Substitutions in a minibinder against triosephosphate isomerase

A lone tryptophan sat in a loop of the binding site, just past a hydrophobic strand. It belonged to the target, a eukaryotic triosephosphate isomerase, which was paired with a 71-residue minibinder. All structures and outcomes here were computed from predictions of the interface, and none was measured.

Target sequence: MDQNDIQQDQKEQEYIYGDENSNHSNNNNLPCGGGDNMISCRKKKKNKIIIANWKCYLLKEEAYKIIDDLTKIKYSSNIDVILSTNLLFIPYLLEKIKSNNSKIHACSQDVSLVNDLGAFTGETPAHLIYNFGSTYTIIGHSERKRGFYNYKETFDQTILKVINAINSGLKVILCVGDDYMNENFRILPNKFRDLLSLIKRKVPKNQMNNIMFALEPTFAVGTGNPLSTSILNNCYFGML

Starting binder: MEEVFEQVKKDLGSDSPDNKEHLRVLKEIVAIYQKEFGPDLKLEKPLANLLILSNDKGKVVGTIDIDPDPN

A model of the two together, with the target as the first chain:
Amino acid sequence: MDQNDIQQDQKEQEYIYGDENSNHSNNNNLPCGGGDNMISCRKKKKNKIIIANWKCYLLKEEAYKIIDDLTKIKYSSNIDVILSTNLLFIPYLLEKIKSNNSKIHACSQDVSLVNDLGAFTGETPAHLIYNFGSTYTIIGHSERKRGFYNYKETFDQTILKVINAINSGLKVILCVGDDYMNENFRILPNKFRDLLSLIKRKVPKNQMNNIMFALEPTFAVGTGNPLSTSILNNCYFGML
Amino acid sequence: MEEVFEQVKKDLGSDSPDNKEHLRVLKEIVAIYQKEFGPDLKLEKPLANLLILSNDKGKVVGTIDIDPDPN
């Protein structure tokens, strides 16, 4: 360990949180003082996450067959599976989640820039997506930021979509792409810190748990070429 | 494909029940995709958190993000 204070802290944090049965030498800790119950809750940590994103490649027949099969899988409540599909498939997905009693969370691949229902014919606002029963959305996917023709999402538009989605009740998967990474696809710490600071300023503190970050560099998603290495410790994403 | 799953297991670190379940569910999801897209579907893992599904022409047809944080 670091008495290297950081290493010791990590070791002792694991020690403090290591007993799910609360029989670890810790005793009655009240919420105000932090207790075994609070420590045990923290030690259980976040659920393990799988996010499957279909991008824009499936037609109806393929999509429905995969939804039928996926909504029947069974897994522990310690695993979250999030399925992100085109908006056209979300109603069928939600129906199959319900009918198969699936634990899968439905996820849209974007929300409209508009802030709510209104004079926005053709747009699908976050409020409507939430109203249908979808619970997650991806925002800022690299393909949206790269764009096509003159349809390209700006940084300010991405942030506005995050705010709109959070205000509508959606949980957000915010993609962090090449503009936050060096050539070796390692996160630029200062730039990511600036992003976090902006999000914290714009999003109420009690809603920050509803944002997670996904590392999806354009090269890895858009080209099919493998990256030279996977750097586990450079991925700082997870639920806040 | 087995090589990718071995790398996922390695990146997860421990053989905790949660990590075993995570890998099992991932395998089941990929198997469902493979059943529907056929045996030419390729699975690659360019980052610890990212899996890529590609067709036989190398075109990415989907992604799977996982939590690489060791337990």

That tryptophan, target Trp54, hydrogen-bonded to Tyr33 on the binder's second helix, which lay across target Ile50, Ile66 and Leu70. The binder's third strand and the following loop paired with the target backbone at Asn53, Ile51 and Ile49. Each mutant was built on and compared with the incumbent, the best design up to that point.

The mutant p.Glu36His/p.Ala48Pro scored above the starting design. On the binder helix, Glu36 had rested against target Lys65 and Ile66. Histidine kept those contacts and added hydrogen bonds to target Glu62 and Asp69, acidic neighbours that plausibly suited it better than they suited glutamate. In a binder loop, Pro48 settled against target Leu232, which alanine had only grazed. Both substitutions were carried forward.

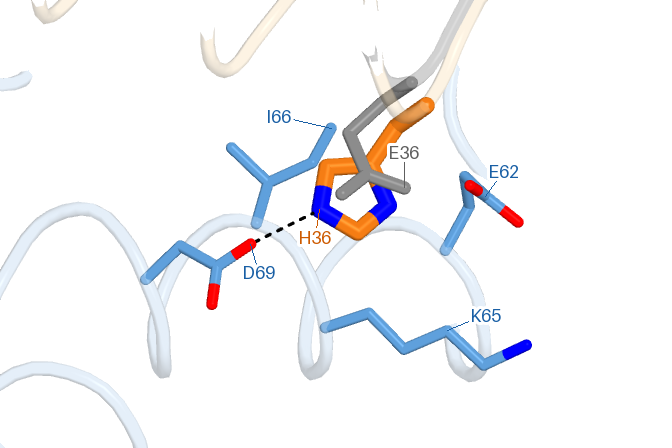
The p.Glu36His site, with the old side chain gray, the new one orange, and target Glu62, Lys65, Ile66 and Asp69 blue. Here and below, any dashes link polar atoms that lie close in one sampled model; a bond that most other predictions lack is treated as absent in the text.

With p.Glu44Lys/p.Asp67Glu, the design scored level with the incumbent and was not kept. Position 44, on the binder's first strand, made no lasting target contact with either charge. At loop position 67, glutamate preserved the packing and backbone hydrogen bond with target Ile49, a bond that requires no particular side chain.

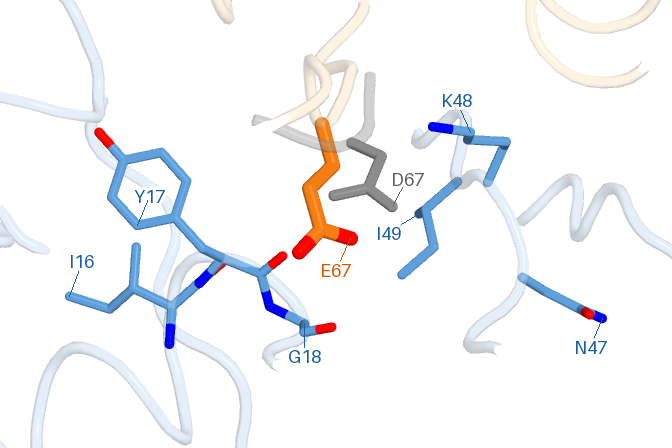
Binder p.Asp67Glu with target Asn47, Lys48 and Ile49.

The pair p.His22Met/p.Asp69Ile scored above the incumbent and replaced it. On the binder helix, Met22 gave up histidine's hydrogen bond to the target Ile49 backbone but lay along Lys48, Ile49 and Ile50, a reasonable setting for a flexible nonpolar chain. Binder Asp69, in the terminal loop, had hardly met the target, whereas Ile69 paired with the backbone of target Phe213. Binder Asp67 also gained a salt bridge to target Lys48. Either substitution could have driven the improvement.

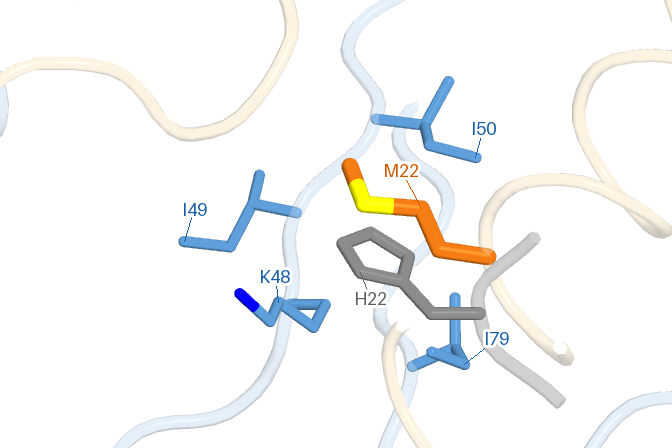
Binder p.His22Met beside target Lys48, Ile49, Ile50 and Ile79.

Next, p.Arg24Glu/p.Asp67Glu scored about the same as the new incumbent, which stayed. Helix position 24 lost its hydrogen bond to the backbone of target Lys74, while binder Glu67 lost the Lys48 salt bridge and only brushed target Ile49. A new hydrogen bond from binder Glu21 to target Ser76 may have compensated in part.

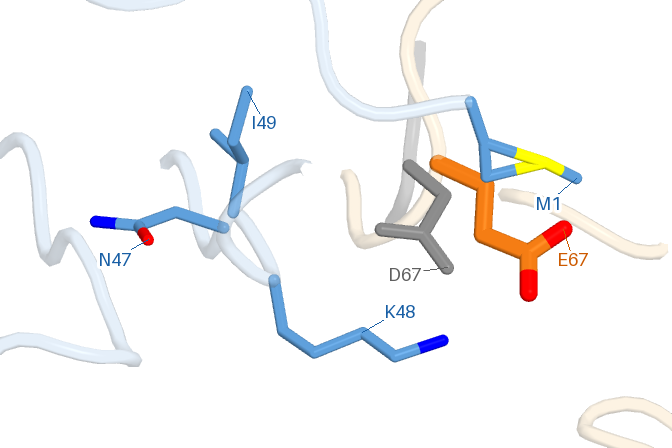
The p.Asp67Glu substitution with target Met1, Asn47, Lys48 and Ile49.

The combination p.His36Glu/p.Asp67Glu scored below the incumbent. Restored binder Glu36 still lay against the target helix but made no hydrogen bond to its Asp69, and Glu67 retained only the backbone pairing with target Ile49. Since p.Asp67Glu had been tolerated in other pairs, returning a negative charge beside target Glu62 and Asp69 was the likelier cause.

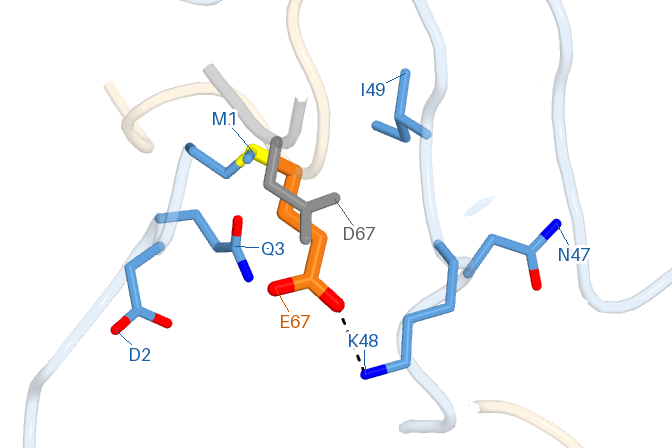
Target Asn47, Lys48 and Ile49 around binder p.Asp67Glu.

Repeated on the current incumbent, p.Glu44Lys/p.Asp67Glu scored level and was set aside. Binder Lys44 again found no stable partner. Glu67 exchanged aspartate's contacts with target Lys48 and Ile49 for a hydrogen bond to target Tyr236, suggesting that this loop had more than one workable arrangement.

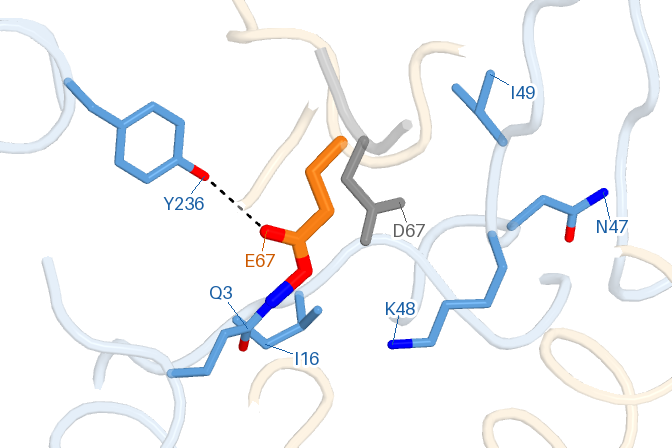
Binder p.Asp67Glu with target Lys48, Ile49 and Tyr236.

The mutant p.Leu50Glu/p.Asp67Glu scored below the incumbent. Leu50, on the binder's second strand, had lightly touched target Glu216 and Ala220; glutamate only grazed target Leu215, and the binder shifted. Glu67 again lacked the salt bridge. An acid near target Glu216 may have been unfavorable, or the leucine may have supported the binder's own fold.

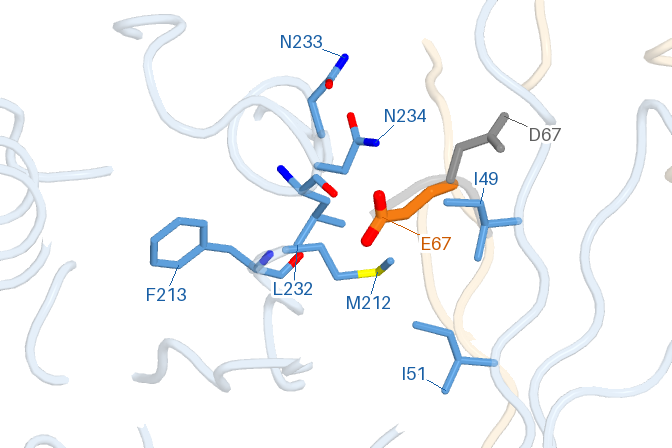
The p.Asp67Glu site with target Ile49, Ile51, Met212 and Phe213.

Combining p.Pro48Glu/p.Asp67Glu gave a design that scored below the incumbent. Binder Pro48 no longer had a persistent target contact in the incumbent, while Glu48 reached target Phe237. Glu67 kept only its backbone bond to target Ile49. The added contact did not explain the decline, but proline restricts backbone motion and may have held its loop in a useful shape.

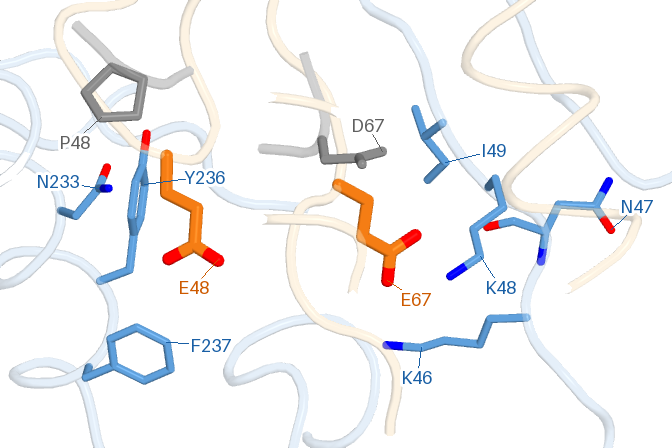
Binder p.Pro48Glu/p.Asp67Glu with target Lys48, Ile49, Tyr236 and Phe237.

On the binder helix, p.Glu21Leu/p.Glu28Trp scored below the incumbent. Glu21 had touched target Tyr75, Ser76 and Ile79 and hydrogen-bonded to the Ser76 backbone. Leucine, whose side chain cannot make that bond, retained only Ile79. Trp28 simply met target Ile73 as glutamate had, and binder Arg24 lost its bond to target Lys74. This edge of the site appeared to favor polar partners.

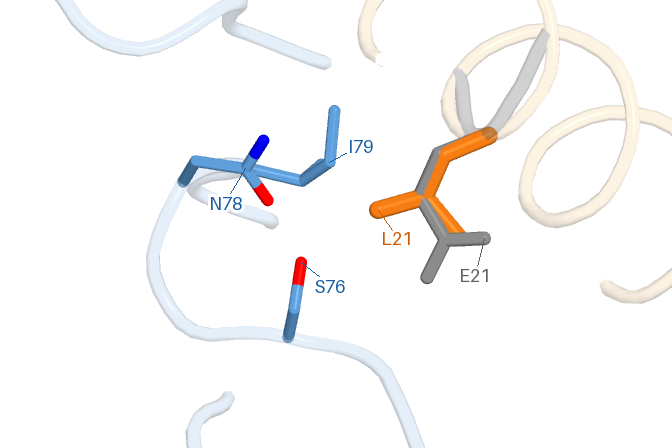
Binder p.Glu21Leu near target Ser76, Asn78 and Ile79, with the old binder overlaid on the new pose.

The design carrying p.Tyr33Phe/p.Leu47Pro scored far below the incumbent. Without the hydroxyl, binder Phe33 leaned on target Trp54 instead of hydrogen-bonding to it, and left target Ile66. Loop residue 47 moved from target Pro217 to Thr229 and Leu232, while binder Pro46 and Asn49 lost their holds on target Ala220 and Leu215. The missing hydroxyl, a reshaped loop or both could have been responsible.

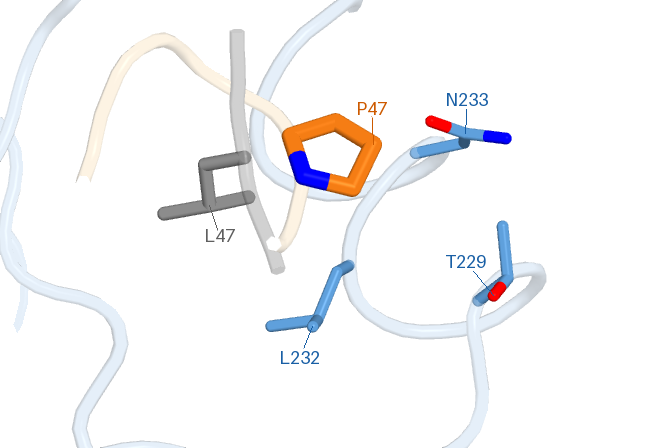
Binder p.Leu47Pro near target Thr229, Leu232 and Asn233, with the old binder superimposed on the new pose.

In the terminal loop, p.Asp67Gln/p.Ile69Met scored on a par with the incumbent and was not adopted. Neutral Gln67 lost the salt bridge but stayed paired with target Ile49 and bonded to the target Phe213 backbone. Met69 traded its own position's Phe213 pairing for contact with target Leu215. The binder shifted, and the exchanges apparently balanced.

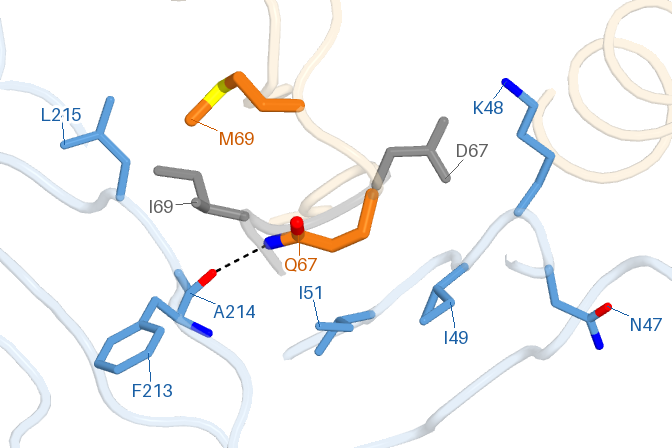
Binder p.Asp67Gln/p.Ile69Met among target Lys48, Ile49, Phe213 and Leu215.

The mutant p.Glu28Leu/p.Leu47Ile scored even with the incumbent, which remained. Helix residue 28 lost touch with target Ile73. Binder Ile47 kept target Pro217 and added Leu215 and Leu232, nonpolar company suited to isoleucine, although binder Asn49 lost its hydrogen bond to Leu215. Broader packing at one position thus came with no net gain.

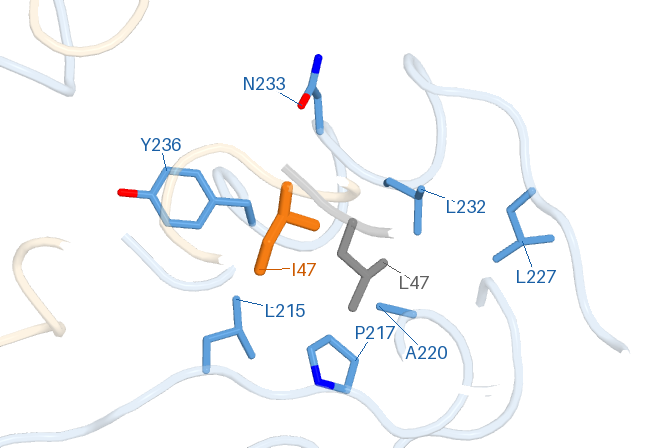
The p.Leu47Ile site with target Leu215, Pro217 and Leu232.

With p.Leu50Glu/p.Asp67Ile, the binder scored below the incumbent. Ile67 retained the backbone pairing and lay against target Ile49 and Tyr236, but could not form a salt bridge. Glu50 had no stable target contact, and in the shifted complex binder Ile29 lost target Ile50. A second decline involving p.Leu50Glu pointed toward that substitution without isolating it.

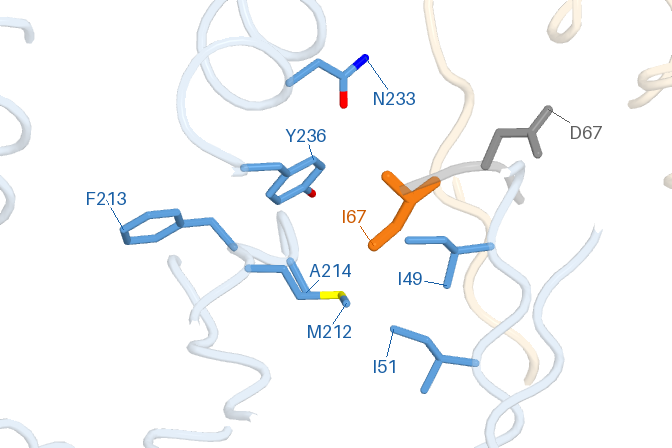
Binder p.Asp67Ile with target Ile49, Ile51, Phe213 and Tyr236.

The pair p.Ile29Thr/p.Ile64Ala scored far below the incumbent. On the binder helix, Ile29 had spanned target Ile50 and Leu70, but the smaller, polar threonine reached only Leu70. On the third strand, alanine reduced Ile64's packing against target Ala52 to glancing contacts, and the binder moved. Together they probably left the hydrophobic centre of the interface underfilled.

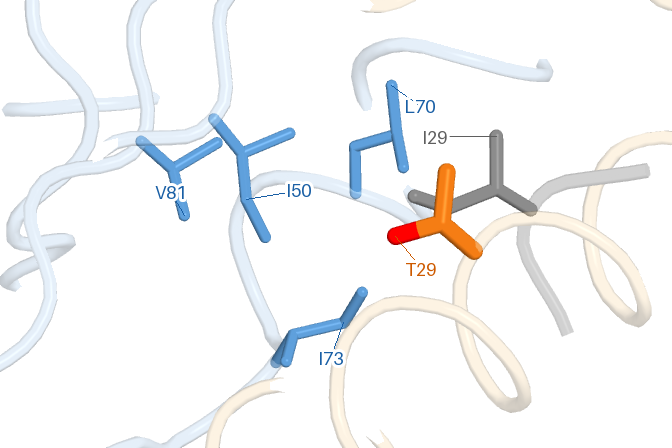
Target Ile50, Leu70, Ile73 and Val81 around binder p.Ile29Thr.

In the binder's strands, p.Leu50Ala/p.Ile66Val scored below the incumbent. Ala50 lost leucine's faint contacts with target Glu216 and Ala220, and Val66 skimmed target Ile49 as isoleucine had. These contacts explained little. Because no charge was added, lost hydrophobic bulk within the binder offered a reading that fitted both alanine and glutamate at position 50.

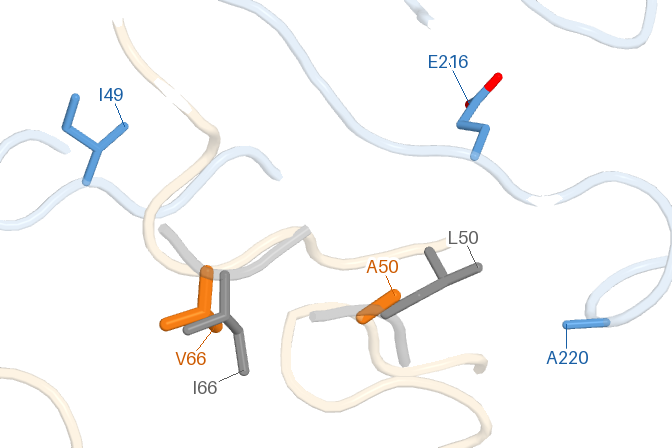
Binder p.Leu50Ala/p.Ile66Val with target Ile49, Glu216 and Ala220.

The helix mutant p.Asp18Glu/p.Ile29Met scored level with the incumbent and was not retained. Glu18 preserved a salt bridge to target Lys45 and contact with Asn78, though not the Asn78 hydrogen bond or the packing on Lys48. Met29 still spanned target Ile50 and Leu70 and also reached Val81, consistent with that position needing nonpolar bulk more than one exact shape.

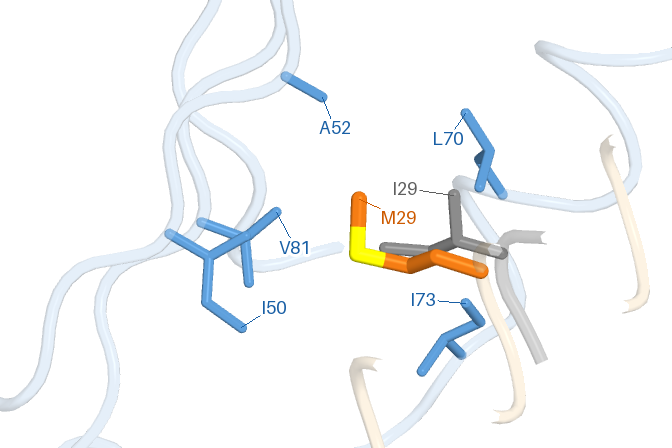
The p.Ile29Met substitution with target Ile50, Leu70 and Val81.

For p.His36Tyr/p.Pro46Leu, the design scored about the same, leaving the incumbent in place. Like histidine, binder Tyr36 rested on target Lys65 and Ile66 and hydrogen-bonded to Asp69, so either ring seemed able to supply a donor. Loop residue 46 swapped target Ala220 for another nonpolar partner, Phe219.

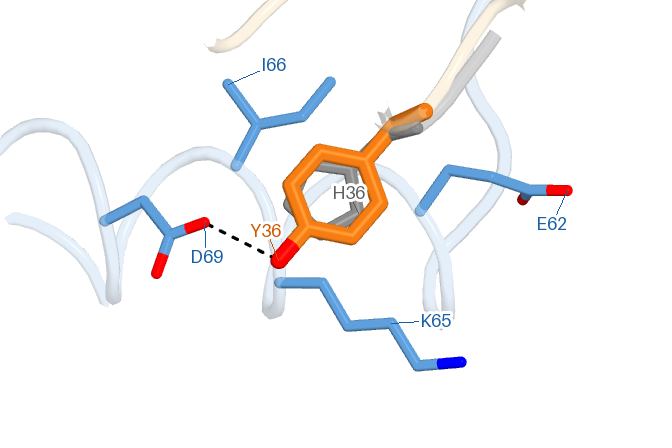
Binder p.His36Tyr beside target Glu62, Lys65, Ile66 and Asp69.

The mutant p.Leu47Lys/p.Ile52Ser scored below the incumbent. Binder Lys47 still touched target Pro217, and second-strand position 52 had no lasting target contact before or after. Elsewhere, packing on target Ile73, Glu216 and Ala220 was lost. The cause was unclear, though lysine brought charge to a largely nonpolar patch and serine may have loosened the binder's core.

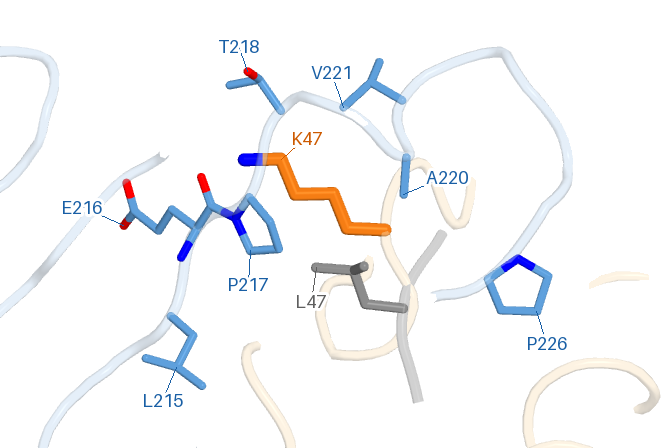
The p.Leu47Lys site with target Leu215, Glu216, Pro217 and Ala220.

The best design overall carried p.His22Met/p.Glu36His/p.Ala48Pro/p.Asp69Ile. It scored far above the start, and its interface was predicted with confidence.

Final binder: MEEVFEQVKKDLGSDSPDNKEMLRVLKEIVAIYQKHFGPDLKLEKPLPNLLILSNDKGKVVGTIDIDPIPN

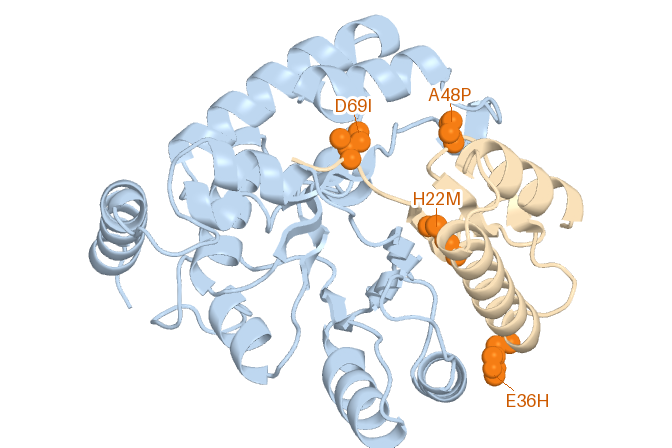
The whole final complex, with the target pale blue, the binder pale orange and side chains that differ from the start as orange spheres.

Because substitutions came in pairs, preferences at single positions remained inferences. Along the binder helix, the predictions favored methionine at 22 and isoleucine or methionine at 29 over target Ile50, Tyr33 bonded to target Trp54, and histidine or tyrosine at 36 facing target Asp69. At the polar edge, they favored keeping a hydrogen-bonding residue such as binder Glu21.

Beyond the helix, the predictions favored backbone pairing through binder positions 63, 65, 67 and 69, with isoleucine at 64, leucine or isoleucine at 47, proline at 48 and a nonpolar residue at 69. Binder positions 24, 44 and 67 tolerated change. The changes to avoid, as modelled, were acids at binder 36, 48 or 50, proline or lysine at 47, loss of the Tyr33 hydroxyl, and small or polar replacements at 29, 50, 52 and 64, even where the original side chain scarcely met the target.